The target was a PqqD family protein from Parvimonas, possibly a single domain of it. Its binding site lay across a set of β-strands bordered by loops and helices, and the design was a 91-residue minibinder. All structures and outcomes here were computed, and none was tested experimentally.

Target sequence: MNDIAFIKPQSFLSWQILEDRVIIKNEKDQSYFEFKDTGFEIIRMILCEEVNIRLIVDRISKIYNVDFNVLLSDVEEFLSNLIKDKLVYI

Starting binder: SNATRNAETFKSKDPSKFNLALLDGDDSAIIIIQRPGEPLNVIPLEKPSEEVRRLKRELREAVEAGDEERADELAEELVEAAEEQAAEEAQ

Predicted starting complex, target first:
């Protein structure tokens, strides 16, 4: 995955950011998503900022004591699932 | 992702009103209200009251019976009850 490309939310989302989670509705297929914990932090960055994979991994790695390459792999998998669910694009 | 959920949705007979989506957890509920042209209004309840649970059950029954007028009335009552519970919990 290109780690310097920006990750952008799809234009057909409706969402609400709460204190400890994000609720997203995909308006094309009427599906609903709830993101908590690490997924909450990643999604909040994507919705509120212009971020790439490297910046996401860098910020999350400072919170957790996890090897950068292991975290990068986990974040790439998470983002791949967001793309499959039609929530984001690169 | 472990975040995907199937919501129960209820559409008002009057398209100018609101739609509901209900996301249930173990002992929790999230009530999502969407009015035309407005952002989602999300009401998380950690432990829905007996009234909220009863109204949700009755709404489901009215929808299954095709009783659209009763379903609309119950949806409005459910929103009101959820908002009241959320306000009490914020005190």
């Amino acid at each position: 995955m290109n780690d310097i490309a920006f990750i952008k939310p799809q234009s057909f989302l409706s969402w609400q950011i709460l204190e400890d989670r994000v609720i997203i509705k995909n308006e094309k297929d009427q599906s609903y998503f709830e993101f908590k914990d690490t997924g909450f932090e990643i999604i909040r960055m994507i919705l509120c900022e212009e971020v790439n994979i490297r910046l996401i991994v860098d910020r999350i790695s400072k919170i957790y004591n996890v090897d950068f390459n292991v975290l990068l792999s986990d974040v790439e998998e998470f983002l791949s699932n967001l793309i499959k669910d039609k929530l984001v694009y690169i | 992702s472990n975040a995907t959920r199937n919501a129960e949705t209820f559409k008002s007979k009057d398209p100018s009103k609101f739609n509901l989506a209900l996301l249930d957890g173990d002992d929790s509920a999230i009530i999502i209200i969407q009015r035309p042209g407005e952002p989602l209004n999300v009401i998380p309840l950690e432990k829905p009251s007996e009234e909220v649970r009863r109204l949700k059950r009755e709404l489901r029954e009215a929808v299954e019976a095709g009783d659209e007028e009763r379903a609309d009335e119950l949806a409005e009552e459910l929103v009101e009850a959820a908002e009241e519970q959320a306000a009490e919990e914020a005190q």

At the start, the binder's first strand paired with the target's backbone at Y32 and E34. Its later strands and a loop lay against target Q16, L18, I23, K25 and Y32.

## Candidate 1: L40->F

With L40->F in place, the binder was predicted to far outperform the starting design. In this binder loop, leucine had rested on target S14 and K25 and made a backbone hydrogen bond to Q16. Phenylalanine kept all that and also reached W15, I23 and Y32, so its broad ring probably filled the patch better. Binder Q34 lost a hydrogen bond to target E27, but the edit was carried forward.

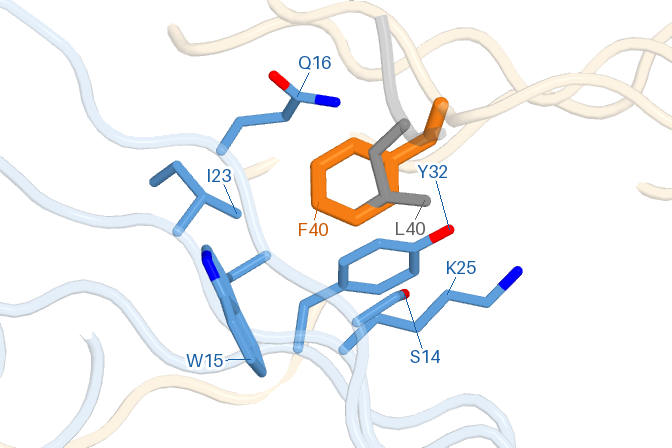
L40->F beside target W15, I23 and Y32, with the old side chain gray, the new one orange and target residues blue. Here and below, any dashes link polar atoms that lie close in one sampled model; the text counts only contacts that most of the models share.

## Candidate 2: V42->A

Applied to the best design so far, V42->A disfavored predicted binding. Valine, on the binder's fifth strand, had sat against target Q16, L18 and I23. Alanine only grazed the last two, probably leaving this greasy spot underfilled. The salt bridge from binder R5 to target E34 also disappeared.

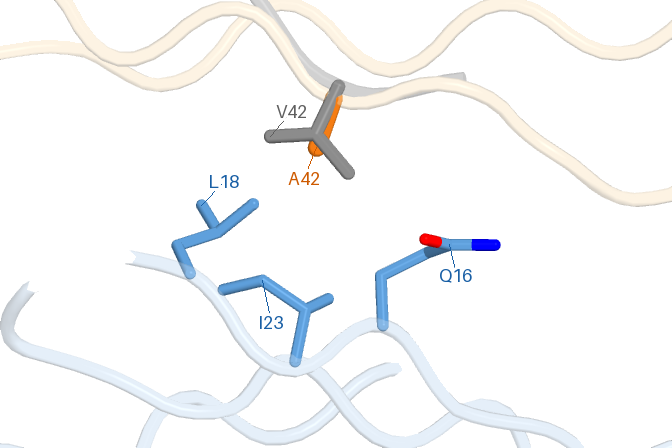
V42->A beside target Q16, L18 and I23.

## Candidate 3: L23->S, P39->H, F40->M

Under L23->S, P39->H and F40->M, predicted binding was far worse, with no reliable placement on the target. Binder L23 and P39 had made only glancing contact, so losing the F40 ring was the likeliest cause, though it was not isolated.

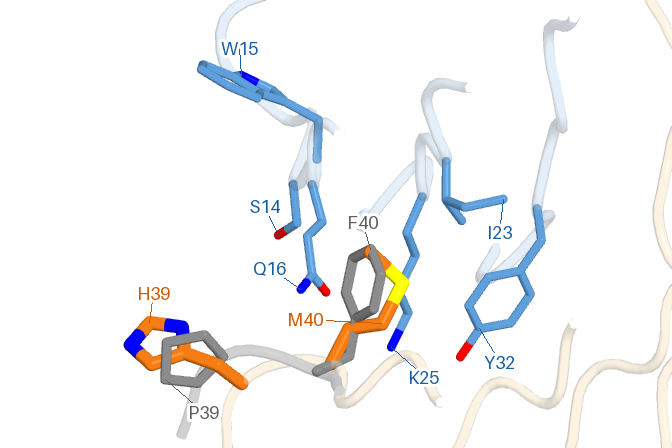
F40->M and P39->H near target W15, Q16 and Y32.

## Candidate 4: P39->G, F40->S

The P39->G, F40->S variant showed a large predicted loss relative to the best design so far, and its pose was uncertain. Serine is too small to cover the ring's patch, and glycine may have loosened the binder loop.

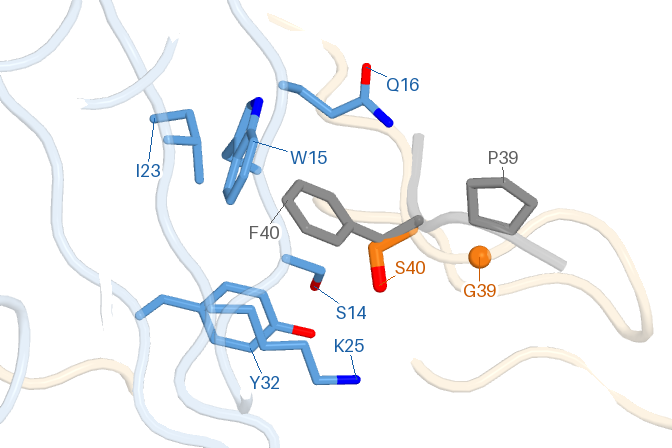
F40->S and P39->G overlaid on the earlier design's pose, near target W15, Q16 and Y32.

## Candidate 5: S1->D, I32->D, V42->A

With S1->D, I32->D and V42->A, the binder was predicted to fall far behind, and no dependable complex emerged. V42->A had already hurt alone. Putting a charge where binder I32, on the fourth strand, had met the target's Y32 ring plausibly added to the damage.

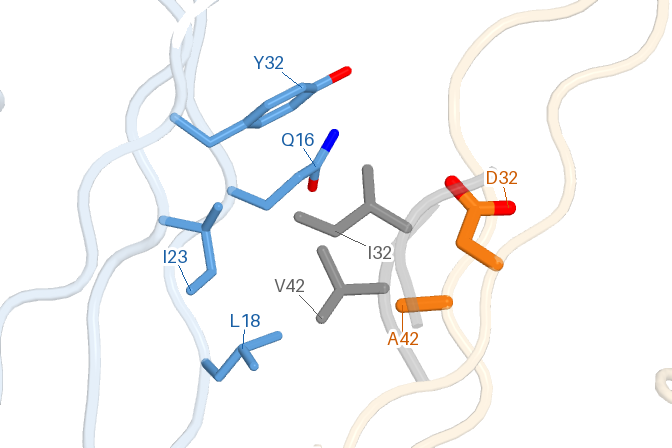
V42->A and I32->D overlaid on the earlier design's pose, near target L18, I23 and Y32.

## Candidate 6: N2->D, A3->V, Q34->R

Together, N2->D, A3->V and Q34->R strongly disfavored predicted binding and left the pose unresolved. Binder N2 and A3 had only skimmed the target around E34 and F35. Binder Q34 had hydrogen-bonded to target K25, which arginine might repel, but no single edit could be blamed.

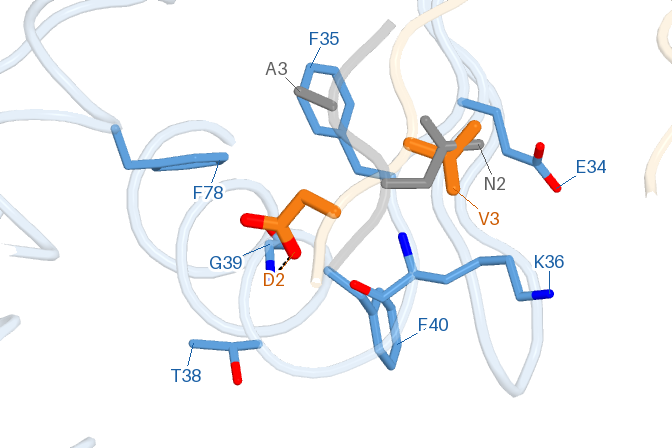
N2->D and A3->V near target E34, F35, K36 and F78.

## Candidate 7: V42->F

Under V42->F, predicted binding was far worse, and the binder could not be placed with confidence. The ring was probably too bulky for the space by target Q16, L18 and I23. Since alanine had also lost ground, the spot appeared to need a close size match.

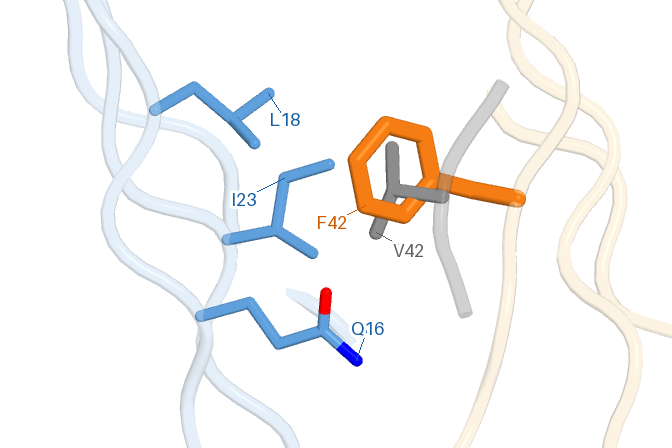
V42->F beside target Q16, L18 and I23.

## Candidate 8: I32->E, P44->K

For I32->E with P44->K, the prediction was a large loss, with no trustworthy pose. Binder P44 had only brushed target L18, whereas I32 had leaned on target Y32. A second acid at position 32 suggested that it needed a nonpolar side chain, though neither acid was tried alone.

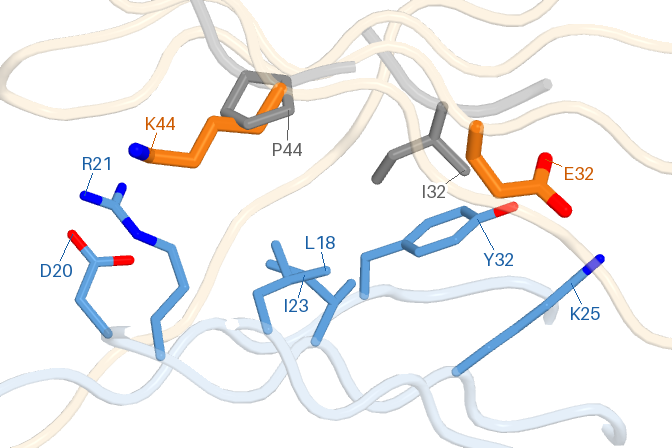
P44->K and I32->E near target L18, I23 and Y32.

## Candidate 9: F40->M, E46->L

Carrying F40->M and E46->L, the binder was predicted to do far worse than the best design so far, and its placement was unclear. Binder E46 had made no lasting target contact. Suspicion again fell on flexible methionine as a poor substitute for the flat ring.

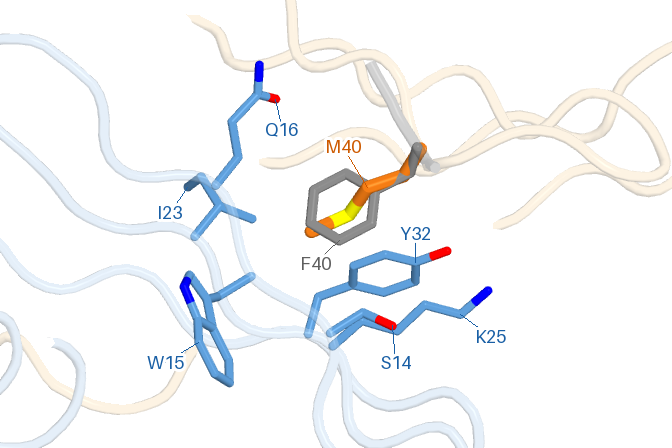
F40->M near target W15, I23, K25 and Y32.

## Candidate 10: S1->Q, T4->G, F40->L

Applied together, S1->Q, T4->G and F40->L heavily disfavored predicted binding. Glycine loosened the contact with target F33, and binder position 1 drifted off the target. Leucine gave up target W15, I23 and Y32, reversing the first gain and probably explaining much of the drop. Recovered hydrogen bonds to target Y32 and E27 did not compensate.

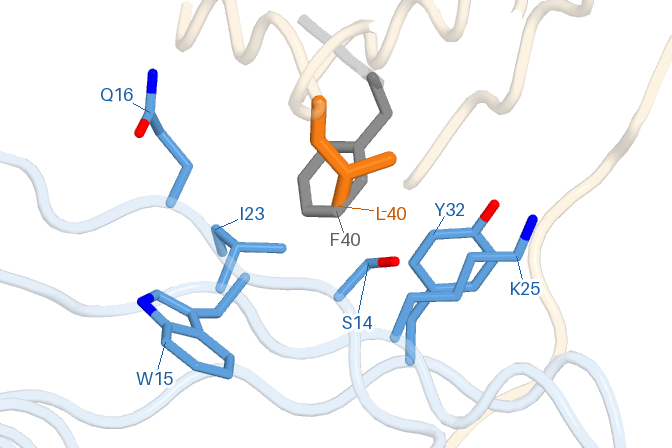
F40->L near target S14, W15, K25 and Y32.

## Candidate 11: A3->V

Under A3->V, predicted binding was essentially unaffected. Alanine on the binder's first strand had grazed target E34 and F35, and valine grazed only E34. This pointed to the other edits as the trouble in candidate 6.

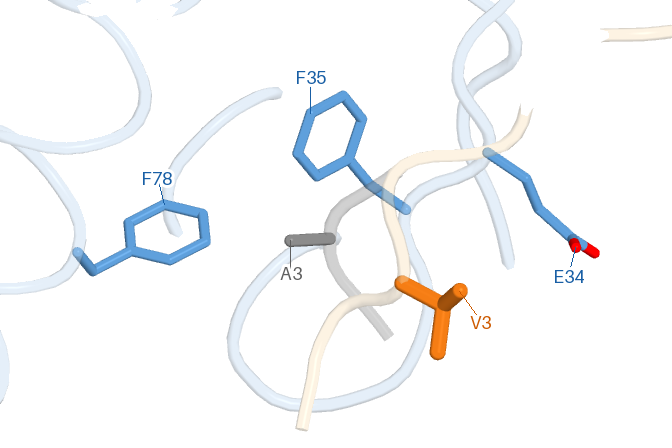
A3->V near target E34, F35 and F78.

## Candidate 12: A3->T

The A3->T variant came out at predicted parity with the best design so far. Threonine settled against target F35 more firmly than alanine had, but that added contact was apparently too small to matter.

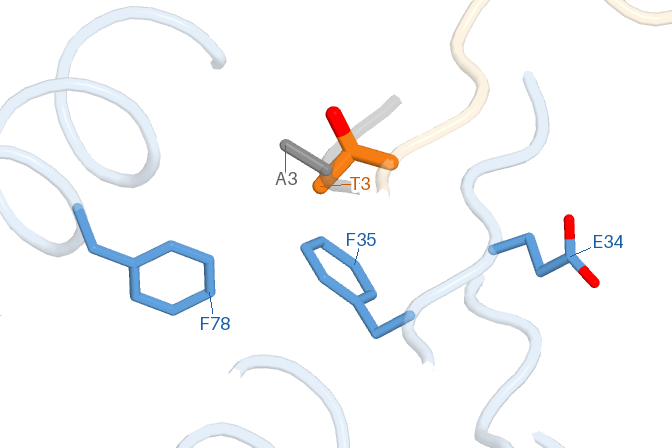
A3->T near target E34, F35 and F78.

## Candidate 13: T4->I, A21->W, F40->N

With T4->I, A21->W and F40->N in place, the binder was predicted to underperform badly, with no credible pose. Binder T4 had touched target F33, and A21 target Y32. Tryptophan may have crowded that tyrosine while asparagine gave up the ring's packing, but the effects could not be separated.

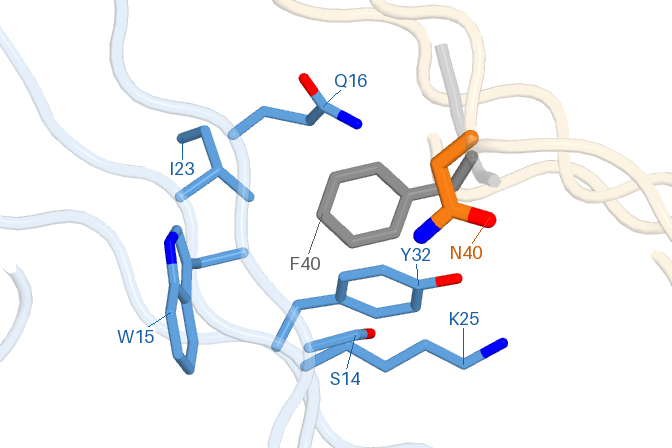
F40->N overlaid on the earlier design's pose, near target W15, I23 and Y32.

## Candidate 14: I30->L, V42->T

The pair I30->L and V42->T strongly disfavored predicted binding. Binder position 30, on the fourth strand, swapped target R21 for I23. Threonine, though close to valine in shape, lost Q16 and only skimmed L18 and I23. Its hydroxyl may have suited those nonpolar neighbors poorly.

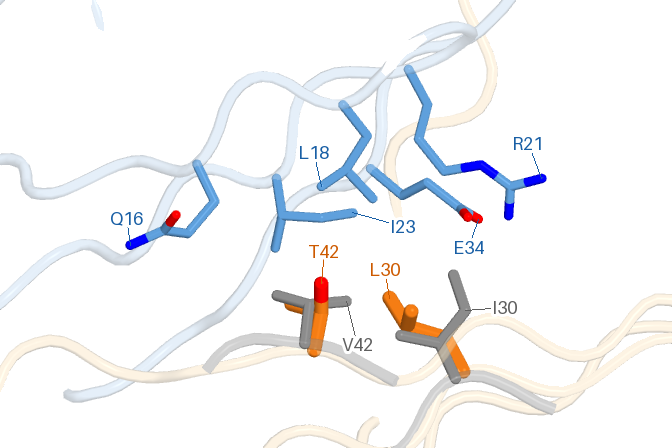
V42->T and I30->L near target Q16, L18, R21 and I23.

## Candidate 15: A21->E

Under A21->E, predicted binding was far worse. Glutamate on the binder's third strand still touched target Y32, but binder A7 lost that ring and R5 lost its salt bridge to target E34. The longer, charged side chain probably disturbed the neighboring segment.

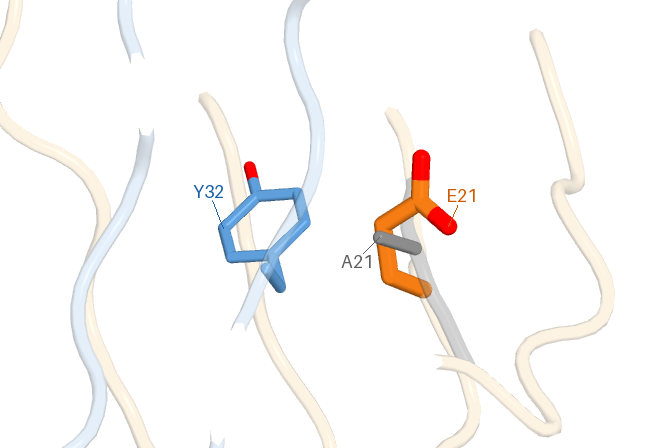
A21->E beside target Y32.

## Candidate 16: A3->V, T4->D

For A3->V with T4->D, the predicted result was roughly level with the best design so far. Aspartate kept threonine's contact with target F33, valine brushed E34 and D85, and binder N2 gained F35 and K36. A charge seemed tolerable here.

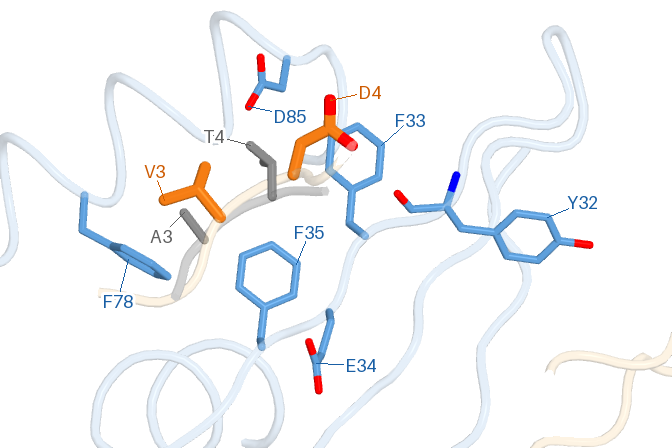
T4->D and A3->V near target F33, E34, F35 and D85.

## Candidate 17: A3->Y, N6->I

With A3->Y and N6->I, the binder was predicted to outperform the best design so far. Tyrosine reached far beyond alanine, nestling against target F33, F35, F78, N81 and L82. It also hydrogen-bonded to D85 and the backbone of N81 and L82, a good match for a ring with a polar tip.

Binder N6 had lacked a stable contact, but isoleucine lay on target Y32 and paired with its backbone. The strand seemed to shift: binder R5 traded its salt bridge from target E34 to D29 and took over F33 from T4, while A7 left Y32. Neither edit was isolated, and both were carried forward.

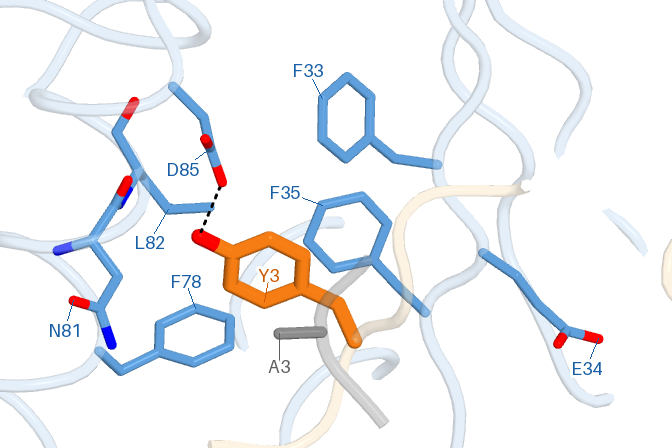
A3->Y among target F33, F35, F78, N81, L82 and D85.

## Candidate 18: K11->E, L23->V, I30->L

Applied to the best design so far, K11->E, L23->V and I30->L favored predicted binding. Binder L30 kept target R21 and added I23, while V23 eased away from target E34 and E11 lost a faint contact with Q30. Binder N2 gained target G39 and F78, I6 gained E34, and R5 lost its D29 salt bridge.

Better packing may have helped, but the credit could not be divided. All three edits were kept, which also made V42->T the likelier problem in candidate 14.

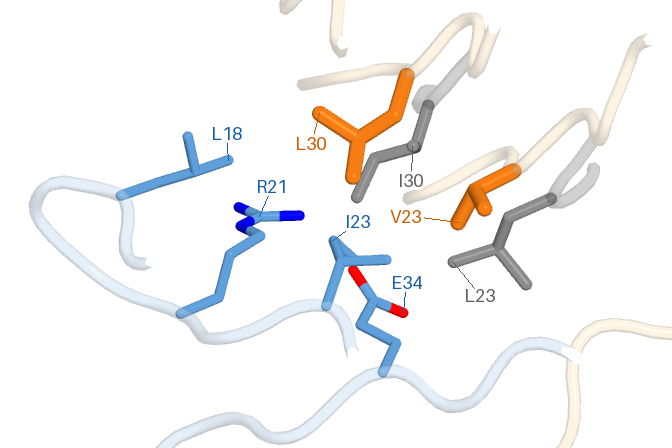
I30->L and L23->V near target L18, R21, I23 and E34.

## What the predictions favored

Candidate 18 was the overall best, with a confidently modelled interface and far better predicted binding than the start. It carried A3->Y, N6->I, K11->E, L23->V, I30->L and L40->F.

Final binder: SNYTRIAETFESKDPSKFNLALVDGDDSALIIIQRPGEPFNVIPLEKPSEEVRRLKRELREAVEAGDEERADELAEELVEAAEEQAAEEAQ

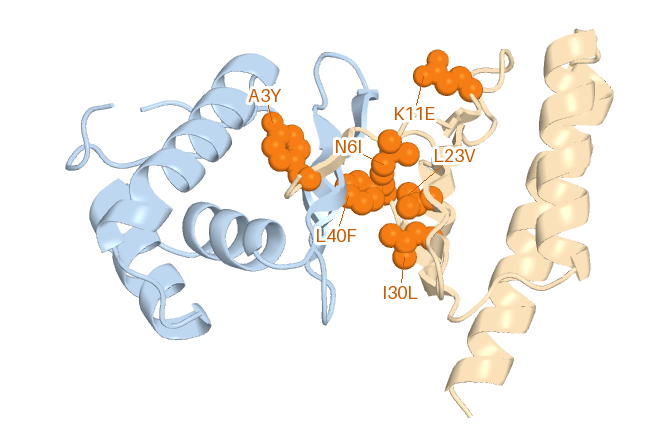
The final complex, with the target pale blue, the binder pale orange and side chains that differ from the start as orange spheres.

The predictions favored two aromatic anchors on the binder: phenylalanine at 40, against target W15, I23, K25 and Y32, and tyrosine at 3, among F33, F35 and F78 with its hydroxyl near D85. Only the first was established by a single edit. Binder positions 4 and 6 paired with the target's backbone at E34 and Y32.

Around these, the favored binder kept valine at 42, alanine at 21, aliphatic side chains at 6, 30 and 32, and Q34 bonded to target K25. The predictions argued against shrinking or enlarging V42 and against glutamate at 21. From combined edits, they also discouraged nonaromatic residues at 40, a polar group at 42 and acids at 32.